Researcher: The target is an acyl carrier protein from the Terrabacteria group, and its site mixes greasy helical side chains with carboxylates. How does a nanobody cover the first without stranding the second away from water?

Target: MENKKIMVGEVIKLISEVCEIPEEKISGKSNLTTDLELESLDIVTLISECEERYHITVPDKDIKTFQTVNDIVEYLNK

Starting nanobody: QVQLVETGGGLVQAGGSLRLSCAASGSISRIVYLGWFRQAPGKEREFVATIISFSDKTYYADSVKGRFTISRDNGKNMVYLQMHSLKPEDTAIYYCAASKNLGPDDPEEFQYWGQGTQVTVSS

Modeller: All the structures and binding effects here are computed, and would need experiments to confirm them. Numbering runs sequentially along each chain, not by an antibody scheme. Every change is on the binder, and each step is compared with the baseline, the best design so far.

Researcher: Is isoleucine in place of Ser29, with asparagine in place of Leu102, a gain or a loss?

Modeller: A large predicted loss. Ser29 in CDR1 only grazes target Leu41, while Leu102 in CDR3 rests against target Ser40, Ile63 and Lys64. The variant has no reliable placement. Losing a greasy anchor may be why, though either change could be responsible.

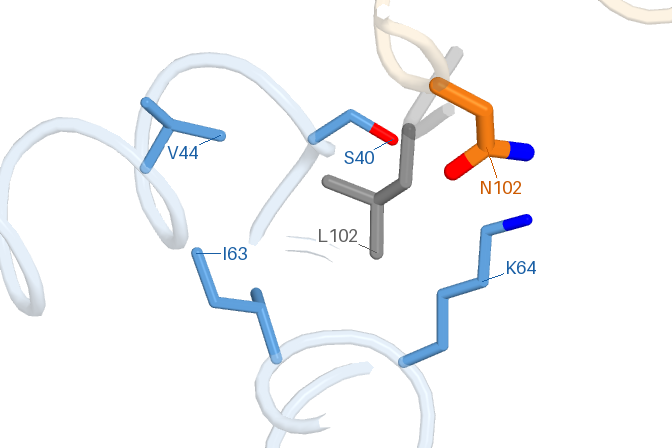
Asparagine in place of Leu102, overlaid on the earlier pose, with the old side chain gray, the new orange, and target Ser40, Val44, Ile63 and Lys64 blue. The close-ups each come from a single predicted structure, whose polar contacts are dashed; the discussion ignores those that don't recur across predictions.

Researcher: Does arginine in place of Leu102, alone, bind more or less avidly?

Modeller: Far less avidly, by prediction, and no convincing pose remains. A positive charge probably sits badly between the target's hydrophobic Ile63 and positive Lys64.

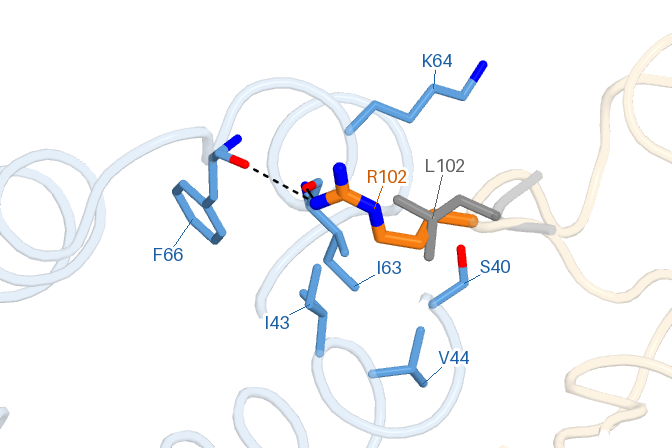
Arginine in place of Leu102, near target Ser40, Ile63 and Lys64.

Researcher: How is recognition affected by tryptophan in place of Arg30 and tyrosine in place of Phe54?

Modeller: Predicted recognition suffers badly. Arg30 in CDR1 forms salt bridges with target Glu39 and Asp42 and leans on Leu41. Phe54 in CDR2 covers target Leu41, Val44, Thr45 and Ser48. The variant's pose is uncertain; tryptophan cannot replace that charge, but the hydroxyl may hurt too.

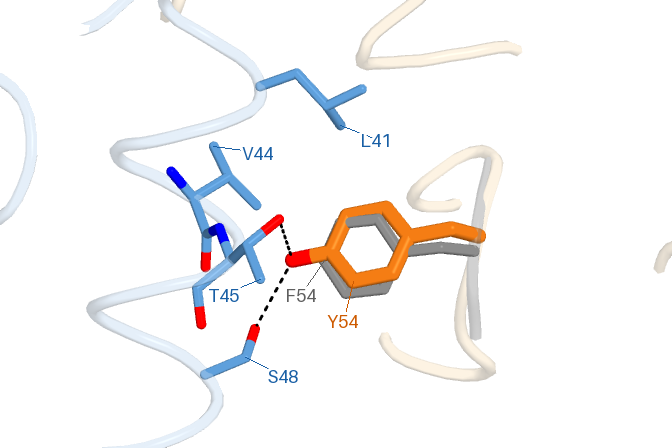
Tyrosine in place of Phe54, near target Leu41, Val44, Thr45 and Ser48.

Researcher: Where does phenylalanine in place of Tyr33, with valine in place of Ile52, stand?

Modeller: Behind the baseline in the model. These CDR1 and CDR2 positions just brush target Val44 both before and after, so the contacts leave the drop unexplained.

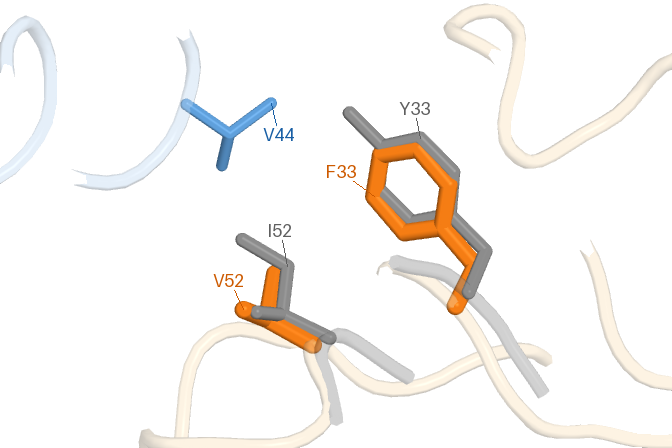
Phenylalanine in place of Tyr33 and valine in place of Ile52, near target Val44.

Researcher: Tyrosine in place of Arg30 and lysine in place of Phe54: gain or loss?

Modeller: A heavy computed loss, without a dependable pose. The salt-bridging arginine goes, and a charge replaces the ring on the target's greasy Leu41 and Val44. Either could be costly.

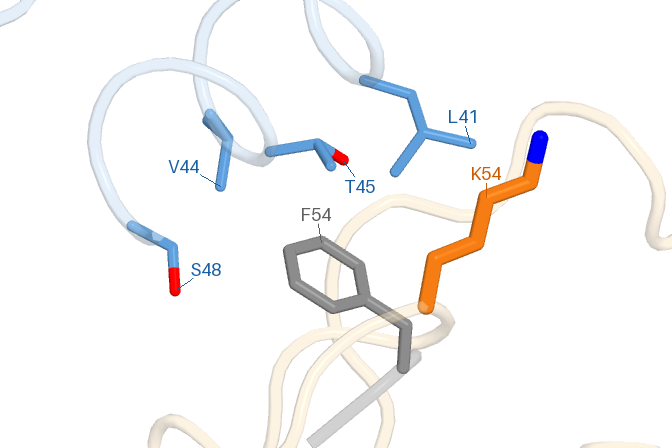
Lysine in place of Phe54, near target Leu41, Val44, Thr45 and Ser48.

Researcher: How avidly does it bind with valine in place of Tyr33 and lysine in place of Ser53?

Modeller: Much less avidly, the model suggests. Tyr33 skims target Val44, and Ser53 in CDR2 skims target Leu41. Such light contacts hardly explain why the variant cannot be placed reliably; perhaps the loops lose their shape.

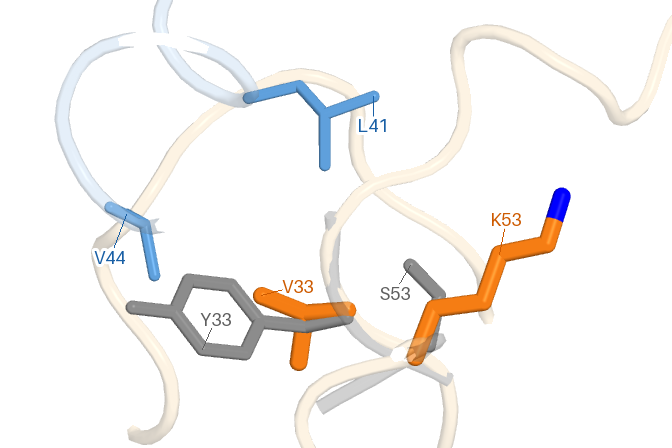
Valine in place of Tyr33 and lysine in place of Ser53, overlaid on the earlier pose near target Leu41 and Val44.

Researcher: What does tyrosine in place of Lys57 do to recognition?

Modeller: It suffers greatly in the prediction. Lys57 in CDR2 pairs with target Glu51, whereas tyrosine merely grazes target Thr57. Binder Asp105 also moves away from the like charge of target Asp60, but that apparently cannot make up for the salt bridge.

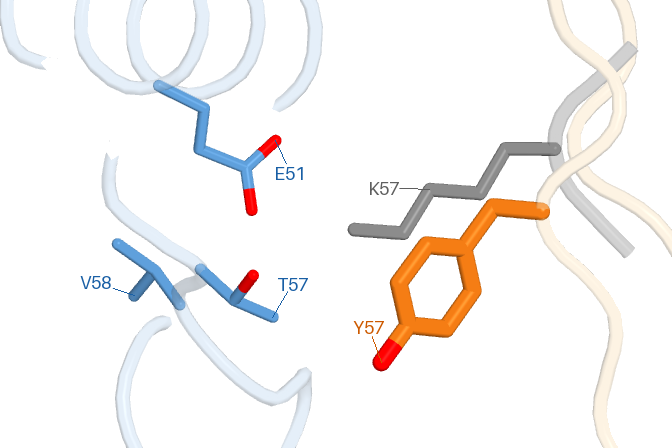
Tyrosine in place of Lys57, near target Glu51, Thr57 and Val58.

Researcher: Where does threonine in place of Arg30 leave the design?

Modeller: Far behind, as modelled. Short, neutral threonine scarcely reaches target Glu39 and Leu41, and both salt bridges vanish, although binder Asp105 again leaves target Asp60. This lone change suggests that Arg30's charge and reach matter.

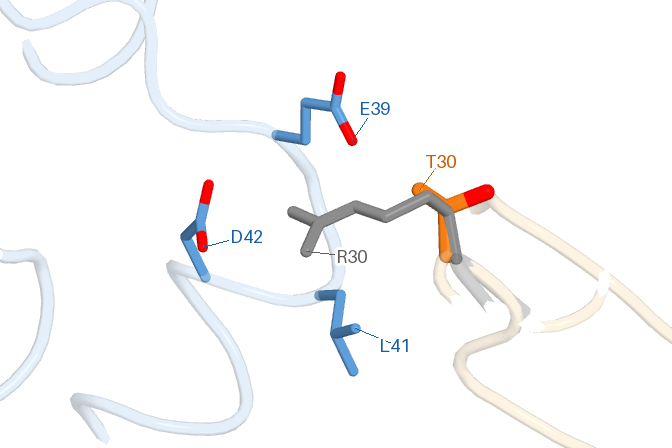
Threonine in place of Arg30, near target Glu39, Leu41 and Asp42.

Researcher: Is isoleucine in place of Phe54 a gain or a loss?

Modeller: A predicted gain, and it becomes the baseline. Of the ring's contacts, isoleucine keeps only target Val44, but binder Ile52 now settles against that valine too, and binder Asp105 leaves target Asp60. The smaller side chain may let the loop seat better.

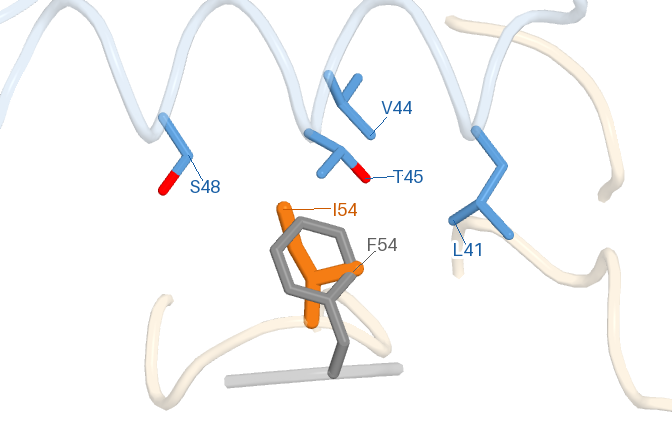
Isoleucine in place of Phe54, near target Leu41, Val44, Thr45 and Ser48.

Researcher: Is binding more or less avid with tryptophan in place of Tyr33 and valine in place of Leu102?

Modeller: Predicted binding is far less avid. In this baseline Tyr33 hydrogen-bonds to target Asp60, which tryptophan hardly touches. Valine keeps leucine's partners and adds target Val44. The lost bond, the bulkier ring or the shorter valine could each contribute.

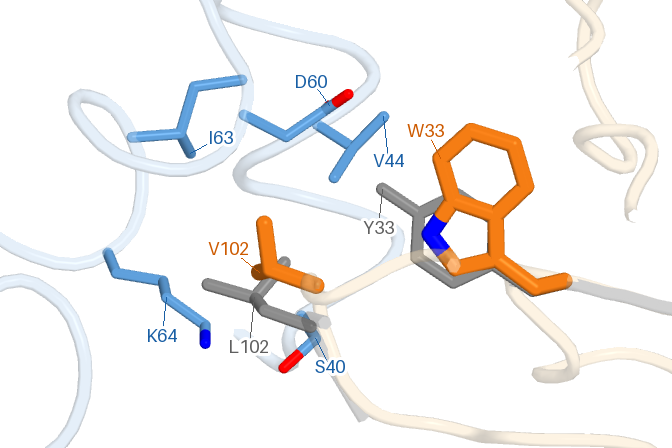
Valine in place of Leu102 and tryptophan in place of Tyr33, near target Ser40, Val44, Asp60, Ile63 and Lys64.

Researcher: How does recognition respond to tyrosine in place of Pro104?

Modeller: It looks essentially the same in the model, so proline stays. Either residue at this CDR3 position lies against target Asp60. Binder Tyr33 gains packing on that aspartate while Leu102 slips off target Ser40, perhaps an even trade.

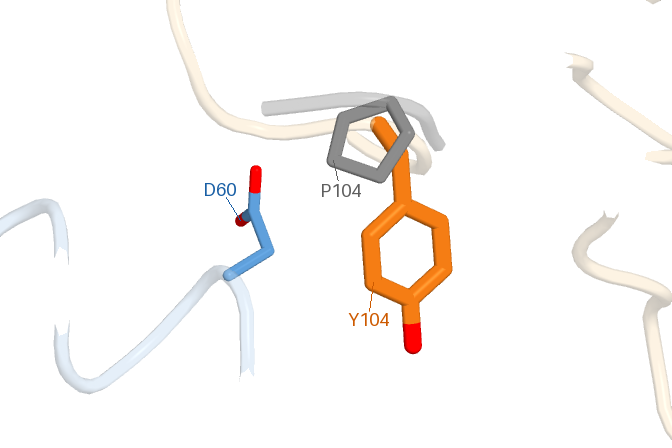
Tyrosine in place of Pro104, near target Asp60.

Researcher: Where does tryptophan in place of Leu102 stand?

Modeller: Far behind, by prediction, with no trustworthy pose. Tryptophan is hydrophobic, but probably too large for leucine's space among target Ser40, Ile63 and Lys64.

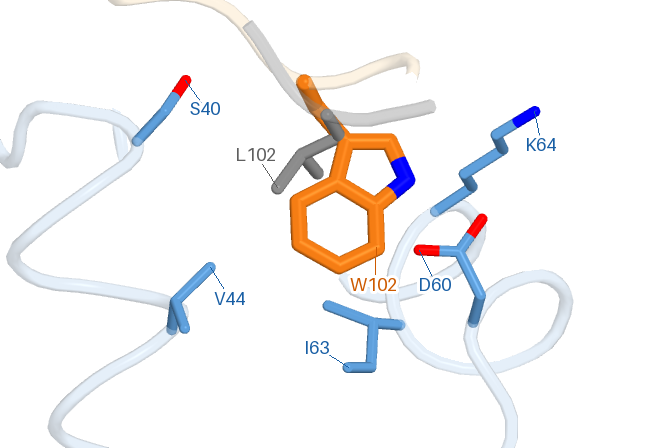
Tryptophan in place of Leu102, near target Ser40, Ile63 and Lys64.

Researcher: Arginine in place of both Ile52 and Lys57: gain or loss?

Modeller: A computed gain, and both carry forward. Arg52 keeps isoleucine's contact with target Val44 and adds salt bridges to Glu51 and Asp60. Arg57 keeps lysine's bridge to Glu51, adds Asp60, and hydrogen-bonds to the target's Val58 backbone. Binder Ile54 picks up target Leu41, while binder Val32 loses Val44. Long, positive side chains seem to suit this acidic patch, though the credit cannot be divided.

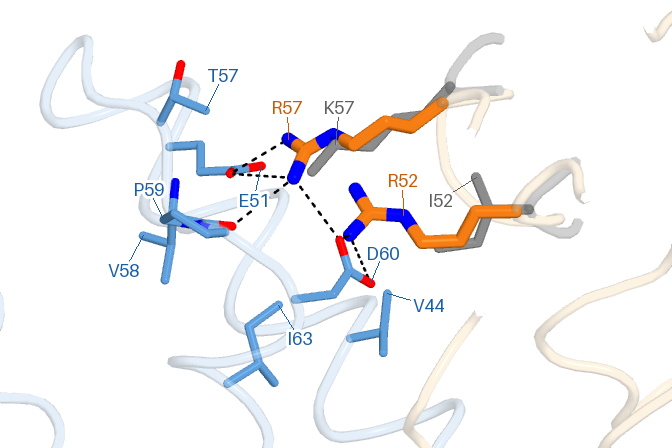
Arginine in place of Ile52 and Lys57, near target Val44, Glu51, Val58 and Asp60.

Researcher: Does phenylalanine in place of Tyr33, with isoleucine in place of Leu102, bind more or less avidly?

Modeller: More avidly, as predicted here, making this the baseline. Phenylalanine gives up tyrosine's hydrogen bond and most of its contact with target Asp60, and binder Pro104 lifts off that residue. Isoleucine keeps leucine's partners, adds target Val44 and Asp60, and makes a backbone hydrogen bond with Lys64. That fuller fit is a plausible cause, but neither change is seen alone.

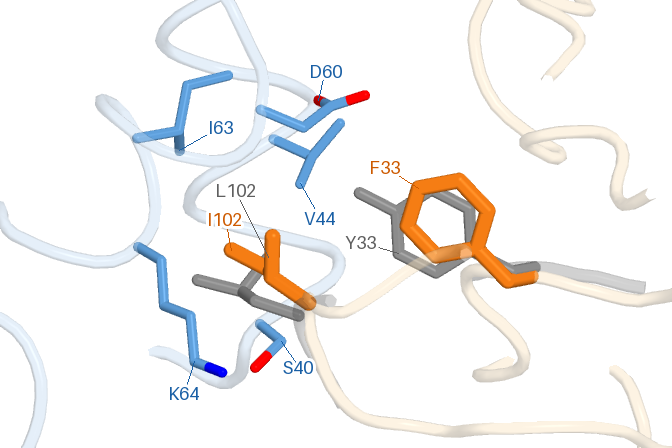
Isoleucine in place of Leu102 and phenylalanine in place of Tyr33, near target Ser40, Val44, Asp60, Ile63 and Lys64.

Researcher: What happens to recognition with asparagine in place of Arg30 and tyrosine in place of Arg52?

Modeller: Modelled recognition suffers severely. Asn30 offers only a hydrogen bond to target Glu39. Tyr52 stays on target Val44 but turns the salt bridge with Asp60 into a hydrogen bond. Binder Pro104 regains Asp60, while Ile102 loses its backbone bond. Neutral partners seem poor substitutes beside these carboxylates.

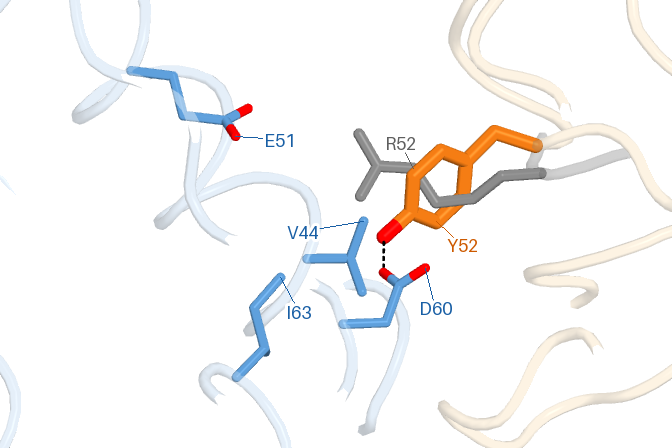
Tyrosine in place of Arg52, near target Val44, Glu51, Asp60 and Ile63.

Researcher: Where does phenylalanine in place of Ile54, restoring the original residue, stand?

Modeller: Far behind in the prediction. Isoleucine now touches target Leu41 and Val44, but the ring keeps only Leu41. Binder Arg52 gains a hydrogen bond to target Ser48 and Pro104 touches Asp60, yet these apparently do not compensate.

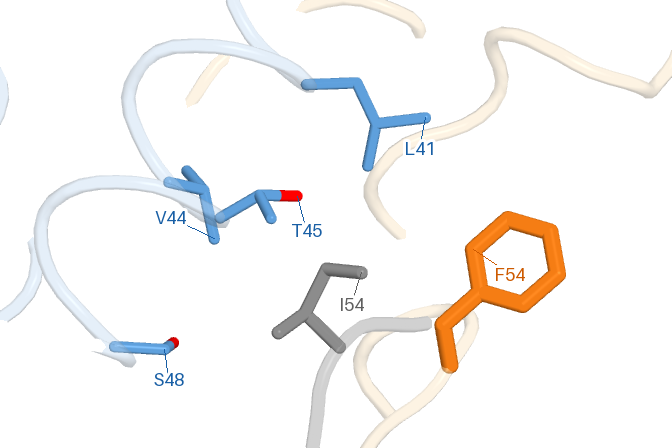
Phenylalanine in place of Ile54, near target Leu41, Val44, Thr45 and Ser48.

Researcher: Is leucine in place of Ile54 a gain or a loss?

Modeller: A predicted loss, milder than with phenylalanine. Leucine also holds target Leu41 and misses Val44. Binder Phe33 settles on target Asp60, but Ile102 loses its backbone bond. The two side chains are isomers, so branching near the backbone seems to matter.

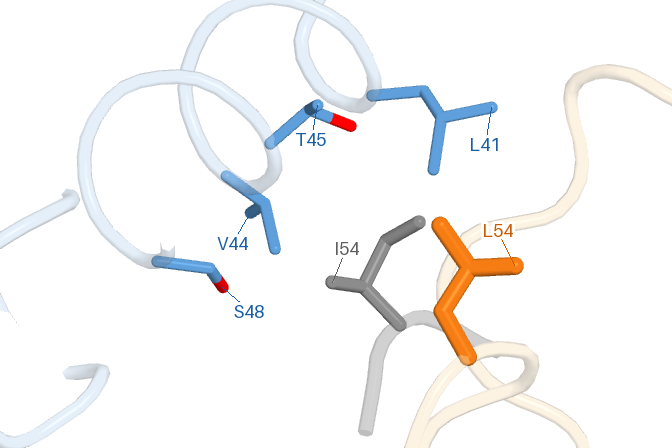
Leucine in place of Ile54, near target Leu41, Val44, Thr45 and Ser48.

Researcher: Which design is best overall?

Modeller: The one carrying Phe33, Arg52, Ile54, Arg57 and Ile102. It is predicted to bind far better than the start, with a confidently modelled interface.

Final nanobody: QVQLVETGGGLVQAGGSLRLSCAASGSISRIVFLGWFRQAPGKEREFVATIRSISDRTYYADSVKGRFTISRDNGKNMVYLQMHSLKPEDTAIYYCAASKNIGPDDPEEFQYWGQGTQVTVSS

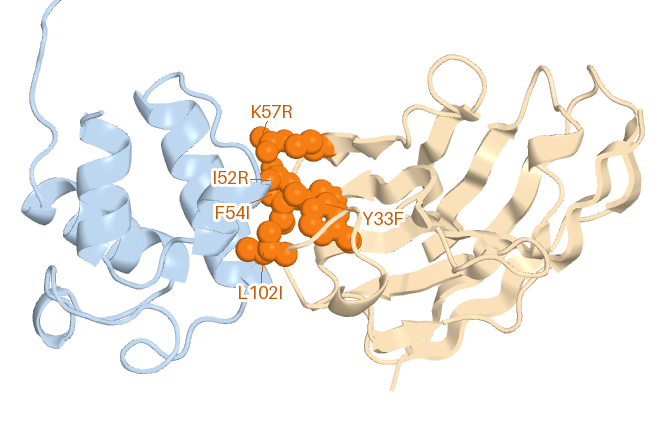
The final complex, with the target pale blue, the binder pale orange and the changed side chains as orange spheres.

Researcher: What does this target want from a binder?

Modeller: The predictions favor compact hydrophobic side chains flanked by positive charges. Binder Ile54 covers target Leu41 and Val44, and Ile102 fits among target Ser40, Val44, Asp60, Ile63 and Lys64. Arg30 pairs with target Glu39 and Asp42, Arg57 with Glu51 and Asp60, and Arg52 with Asp60.

Several unchanged binder residues support these. Val32 rests on target Ser40 and Leu41, Tyr59 hydrogen-bonds to Asp60, Lys100 makes a backbone bond with Ser40, and Glu109 pairs with Lys64.

The predictions argue against neutral replacements at binder positions 30 and 57, phenylalanine or leucine at 54, and arginine or tryptophan at 102. At the greasy positions, they appear to reward shape more than bulk.